# Fitting a minibinder to a Se/S carrier protein-like domain

This site mixes two kinds of chemistry. Leucines and a tyrosine offer a greasy surface, while charged side chains nearby are costly to pull away from water. A binder has to cope with both. The target is a putative Se/S carrier protein-like domain-containing protein from Oscillospiraceae, possibly just one domain of it. Every verdict on binding here comes from evaluating predicted structures, so neither structures nor outcomes are measured.

Target sequence: MNDAYLMISFENTHSAIQTERLLEPHFKVATMPTLRTVTQSCGISLRLAAEDYELARKMVAESGLSPEMYAIYLVDSNKNVLELSK

Starting binder, 69 residues: NTFDEEIRRFRRELNYLSPRMSKGARAVFRIVFDRVPEEARSASDADRKELIDWMKKIRKIAKKFAAKQ

Structure prediction before any mutation:
């Protein structure tokens, strides 16, 4: 059974790259194409394990990145999406 | 009160849907549901209505994550 995962989307590529560098030392982070159901974002998103949500959310919130620049989603293998609190 | 009943409905829905979700989805939905009582304690009456509407929306999404197809 494929597990659900966390996707973090961004308004621009610079924010995605900066956030990837922030999170890589602490989590298993992969890039992925942003899902079509998510608008207002660049085509690159970050994928993390769903279980990393609380710690990753906190780290990004404390990084100084403006809340308008990113969004966090839970995604399952059927591409169902839940937007999560930042 | 009615607000407490909606919170209890969420708890029952989680117990029903959770075994039907993948492991990662269960973990995240538990976090979402566990935050509701904390938000409720500080909520004004107007904010409670918004929380109820939000809970109904989350329940619909949770059913999709628990669906076989």
């Amino acid at each position: 059974m494929n597990d659900a995962y966390l996707m973090i989307s961004f308004e621009n590529t610079h924010s995605a790259i900066q956030t990837e560098r922030l999170l890589e030392p602490h989590f298993k982070v992969a890039t992925m194409p942003t899902l079509r159901t998510v608008t207002q974002s660049c085509g690159i998103s970050l994928r993390l394990a769903a279980e990393d949500y609380e710690l990753a959310r906190k780290m990004v919130a404390e990084s100084g990145l403006s809340p308008e620049m990113y969004a966090i989603y839970l995604v399952d293998s059927n591409k169902n999406v839940l937007e999560l609190s930042k | 009160n009615t607000f407490d009943e909606e919170i209890r409905r969420f708890r029952r829905e989680l117990n029903y849907l959770s075994p039907r979700m993948s492991k990662g989805a269960r973990a995240v939905f538990r976090i979402v549901f566990d935050r509701v009582p904390e938000e409720a304690r500080s909520a004004s009456d107007a904010d409670r209505k918004e929380l109820i509407d939000w809970m109904k929306k989350i329940r619909k999404i949770a059913k999709k994550f628990a669906a076989k197809q």

At the start, the binder's second helix lies against target residues including Y53 and L74, and its third helix covers the target's stretch from L74 to L82. Each step makes substitutions in the current lead, the best binder so far.

1. What does I61→F do in helix 3, where the isoleucine rests on the target's L82? Computed binding drops sharply, and the starting design stays. The model can no longer place the binder reliably. One possibility is crowding between the new ring and the binder's F65, a helical turn away.

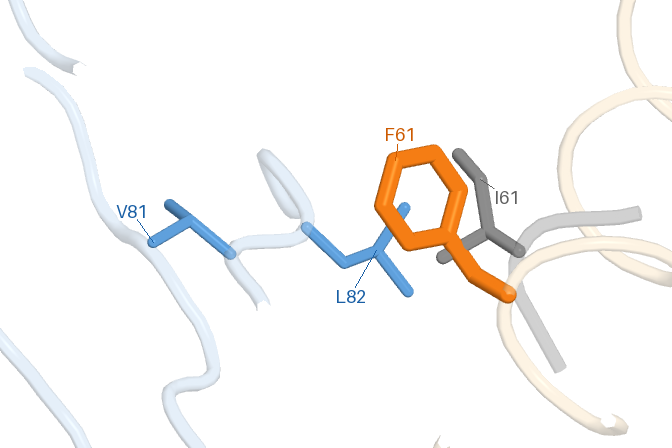
I61→F beside target V81 and L82, with the old side chain gray, the new one orange and target residues blue. Dashes in these pictures mark polar contacts in a single prediction; only those that persist from model to model count as bonds in the text.

2. How does F65→M fare, replacing a helix 3 ring that spans target L74, V75, D76, N80, V81 and L82? Predicted binding is improved, and this becomes the current lead. Methionine gives up V75 and L82 but keeps the rest, while binder A27 gains target E51 and binder I61 gains target V81. A flexible chain may let its neighbours settle closer.

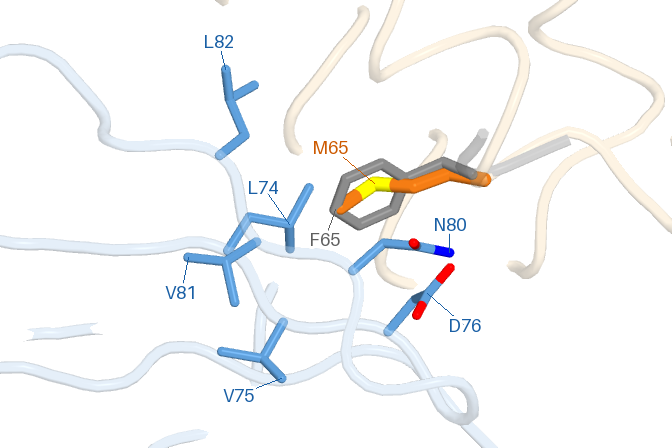
F65→M with target L74, V75, D76, N80, V81 and L82.

3. What follows from K64→E, a charge reversal at a helix 3 lysine lying against target N80? The variant is far less likely to bind, by the model, so K64 stays. No dependable complex emerges. The old contact does not explain this, though repulsion from the target's acidic residues could contribute.

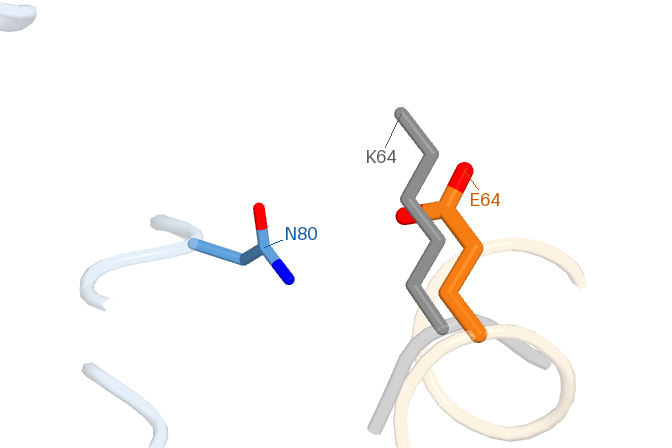
K64→E next to target N80.

4. What about S22→K/K23→H, at the entrance to helix 2? The loop serine hydrogen-bonds to target D3, and the lysine grazes target D3 and E51. Predicted binding is greatly reduced, and the pair is dropped. The binder's placement becomes uncertain. Losing the serine's hydrogen bond may matter, but the two substitutions cannot be separated.

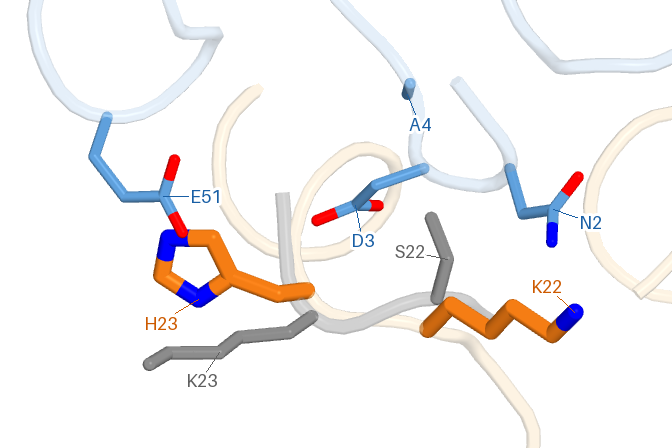
S22→K/K23→H overlaid on the earlier design's pose, with target N2, D3, A4 and E51.

5. How does the interface respond to V28→K, where the helix 2 valine sits among target A50, Y53, L74 and L84? Computed binding falls steeply, and valine is kept. The model finds no convincing arrangement, probably because lysine brings a long, charged chain into a largely nonpolar pocket.

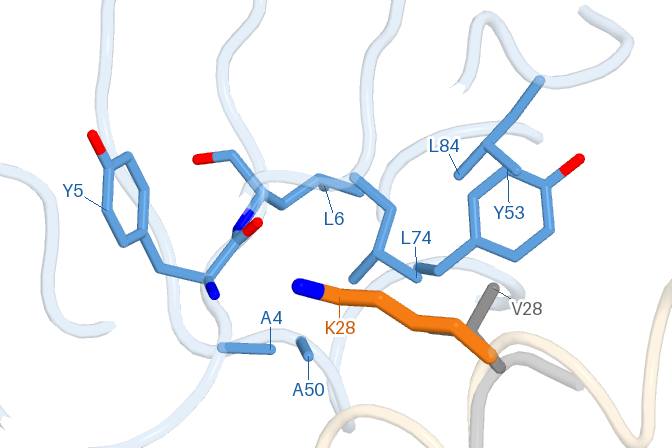
V28→K overlaid on the earlier design's pose, with target A4, Y5, L6, A50, Y53, L74 and L84.

6. What comes of R35→D/I61→F? The helix 2 arginine lies near the target's similarly charged R57, and the isoleucine touches target V81 and L82. This design is predicted to bind more tightly and becomes the current lead. D35 forms a salt bridge with R57 and touches target S85, while F61 spreads over target L74, V75, D76, N80, V81 and L82. Elsewhere, binder I31 reaches target E54, and binder W54 meets target L84 and hydrogen-bonds to the backbone of target E83. Binder G24, K64 and M65 let go of target D3, N80 and L74, respectively. Phenylalanine may fare differently than in step 1 because M65 leaves it room, because D35 turns repulsion into attraction, or both.

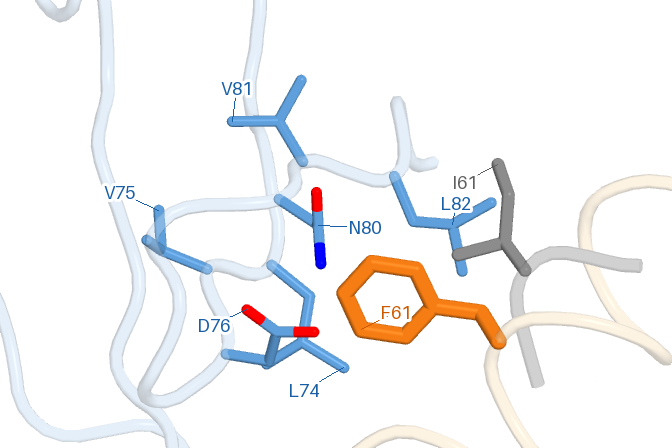
I61→F with target L74, V75, D76, N80, V81 and L82.

7. Does I58→V matter, shortening a helix 3 side chain that leans on target L82? Computed binding goes up, and valine joins the current lead. It still touches L82, while binder W54 loses target L84, so the contacts offer no clear reason for the gain.

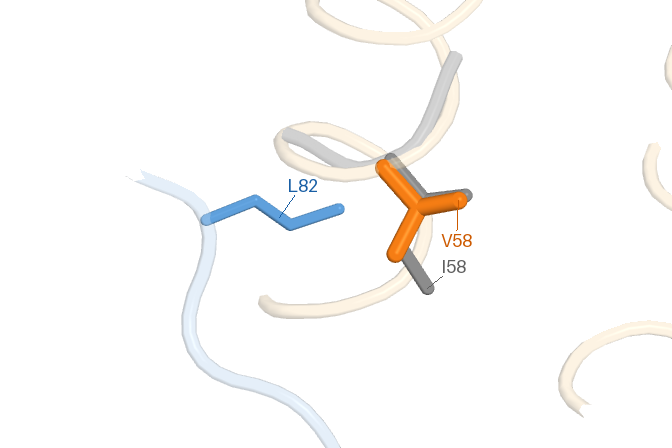
I58→V beside target L82.

8. What is the effect of V32→I, at a helix 2 valine that only brushes target L84? Predicted binding is essentially unchanged, and the current lead stands. Isoleucine skims target L82 and L84, apparently burying too little extra surface to count.

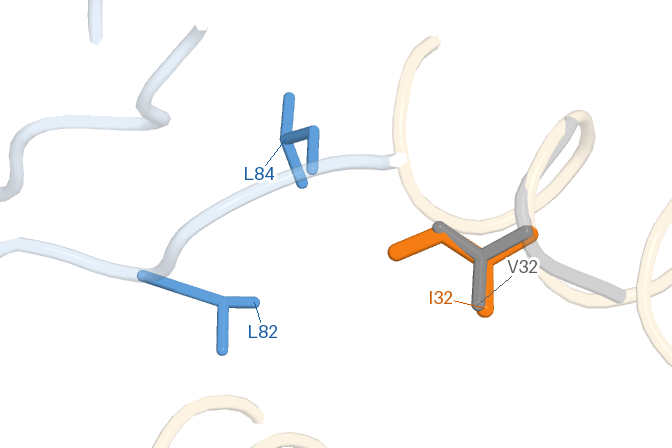
V32→I near target L82 and L84.

9. What happens with G24→L, where the helix 2 glycine makes faint contact with target A50 and E51? The model rates binding much less likely, so glycine remains. The variant has no trustworthy docked position, and a plausible reading is that the helix passes too close to the target to fit a leucine.

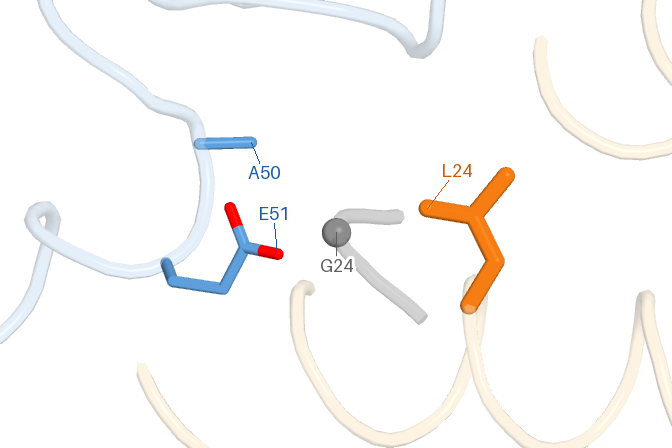
G24→L overlaid on the earlier design's pose, with target A50 and E51.

10. How does F29→L play out, given that this helix 2 ring contacts target L74 and L82? The variant is predicted to bind far more weakly and is set aside. Leucine holds L74 but misses L82. Binder A27 also loses target E51, although binder S22 regains its hydrogen bond to target D3. The ring's size and flat shape seem suited to bridging the two target leucines.

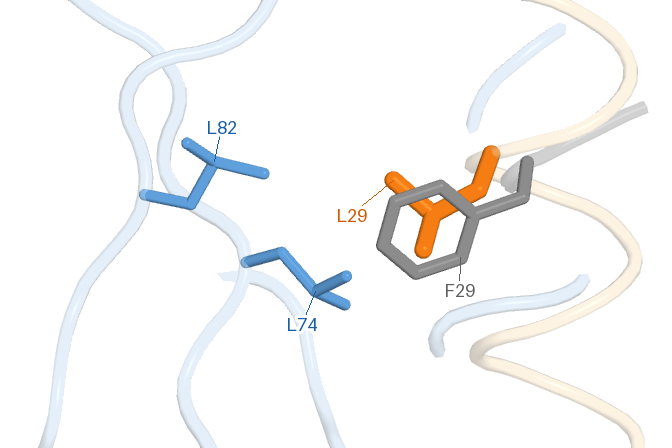
F29→L with target L74 and L82.

11. What does D35→T change, when the aspartate is paired with target R57? Computed binding goes down, and D35 is retained. Threonine makes only glancing contact with target R57 and S85, suggesting that a neutral hydroxyl cannot stand in for the salt bridge.

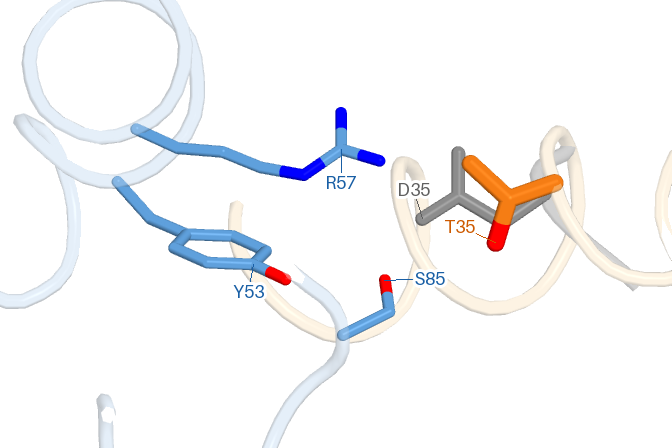
D35→T with target Y53, R57 and S85.

12. And I31→Y, at a helix 2 isoleucine resting against target Y53 and E54? Predicted binding is strongly reduced, so isoleucine stays. Tyrosine keeps both partners and adds packing and a hydrogen bond with target R57, which leaves the loss unexplained. More contacts need not mean a better prediction.

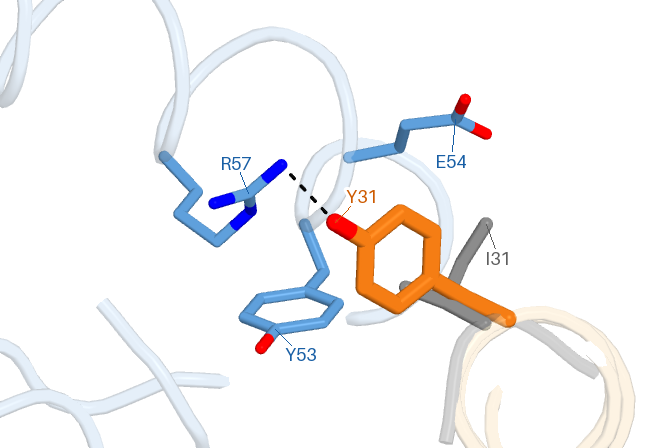
I31→Y with target Y53, E54 and R57.

13. Where does W54→Y lead, replacing the helix 3 tryptophan that hydrogen-bonds to the backbone of target E83? The design is less likely to bind, by the model, and is not carried forward. Tyrosine preserves that bond and touches target L82, and binder D35 gains a hydrogen bond to target S85. These contacts do not account for the decline; perhaps the larger ring better supports the binder's own fold.

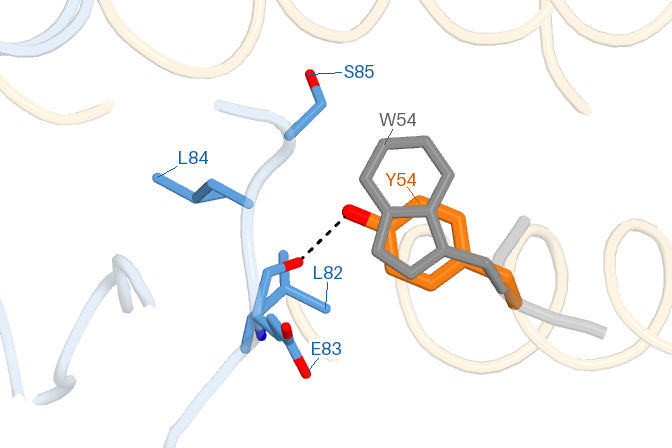
W54→Y with target L82, E83, L84 and S85.

14. What results from A27→R/F29→L in helix 2, where alanine touches target E51 and phenylalanine bridges target L74 and L82? Computed binding goes far down, and neither substitution is kept. R27 lies against E51 without a salt bridge, and L29 again misses L82. Binder S22 and G24 gain hydrogen bonds to target D3. Since F29→L alone is damaging, it could explain the loss, and arginine does not rescue it.

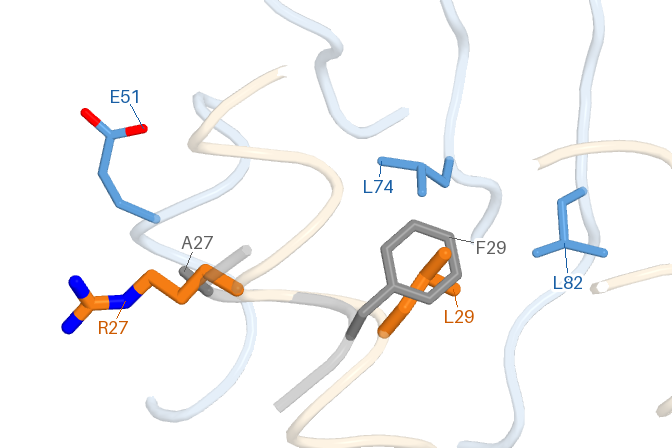
A27→R/F29→L with target E51, L74 and L82.

15. How about K23→L/F29→I, with the lysine just reaching target E51 and the ring on target L74 and L82? Much weaker binding is predicted, leaving the current lead in place. L23 grazes target D3, I29 touches both leucines, and binder A27 loses target E51. Merely reaching both leucines may not replace an aromatic face, though K23→L could share the blame.

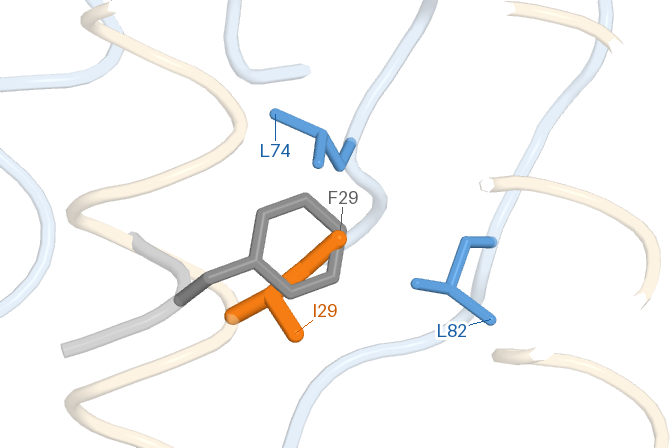
F29→I with target L74 and L82.

16. What does D35→R do, restoring the original residue where aspartate forms a salt bridge with target R57? Predicted binding is heavily reduced, and aspartate stays. Arginine hydrogen-bonds to target S85 but presses its positive charge against R57. Together with step 11, this points to electrostatics: negative fares best, neutral worse and positive worst.

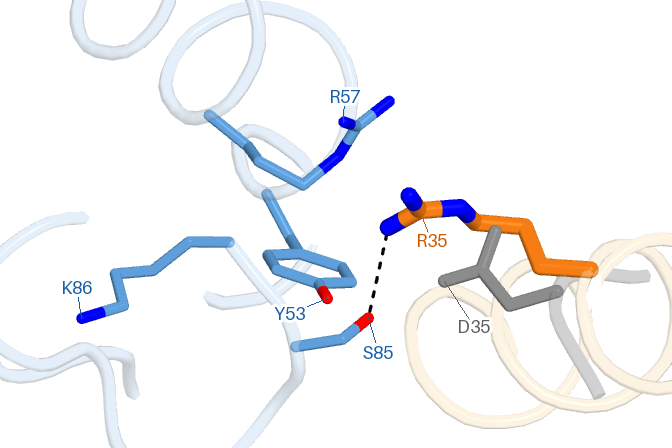
D35→R with target Y53, R57, S85 and K86.

The best design overall comes from step 7 and carries R35→D/I58→V/I61→F/F65→M. Its computed binding is far better than the starting design's, and its interface is modelled with confidence.

Final sequence: NTFDEEIRRFRRELNYLSPRMSKGARAVFRIVFDDVPEEARSASDADRKELIDWMKKVRKFAKKMAAKQ

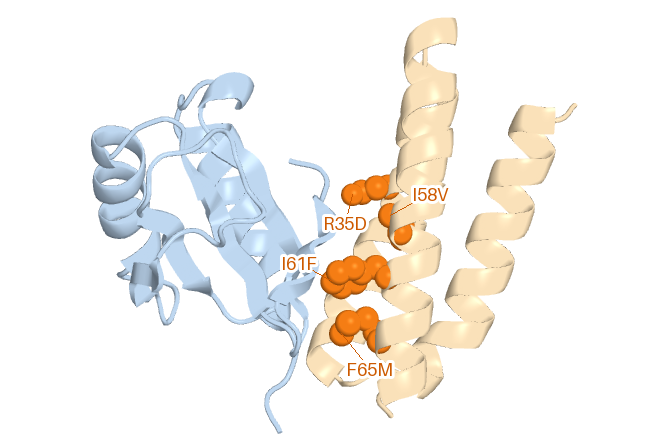
The final complex, with the target pale blue, the binder pale orange and side chains that differ from the start as orange spheres.

For this target, the predictions favor a nonpolar centre with a matched charge beside it. On binder helix 2, that means a compact V28 among target A50, Y53, L74 and L84, an aromatic F29 across target L74 and L82, and an aliphatic I31 on target Y53 and E54. An acidic D35 answers the target's R57.

On helix 3, they favor an aromatic F61 over the target's L74 to L82 stretch, in company with D35 and a flexible M65, which ends up touching target A4. A small V58 suits target L82, and tryptophan is preferred to tyrosine at binder position 54, against the backbone of target E83.

In the binder, the predictions argue against positive charge at 28 or 35, glutamate at 64, leucine at 24, tyrosine at 31, giving up the ring at 29, and the S22→K/K23→H pair.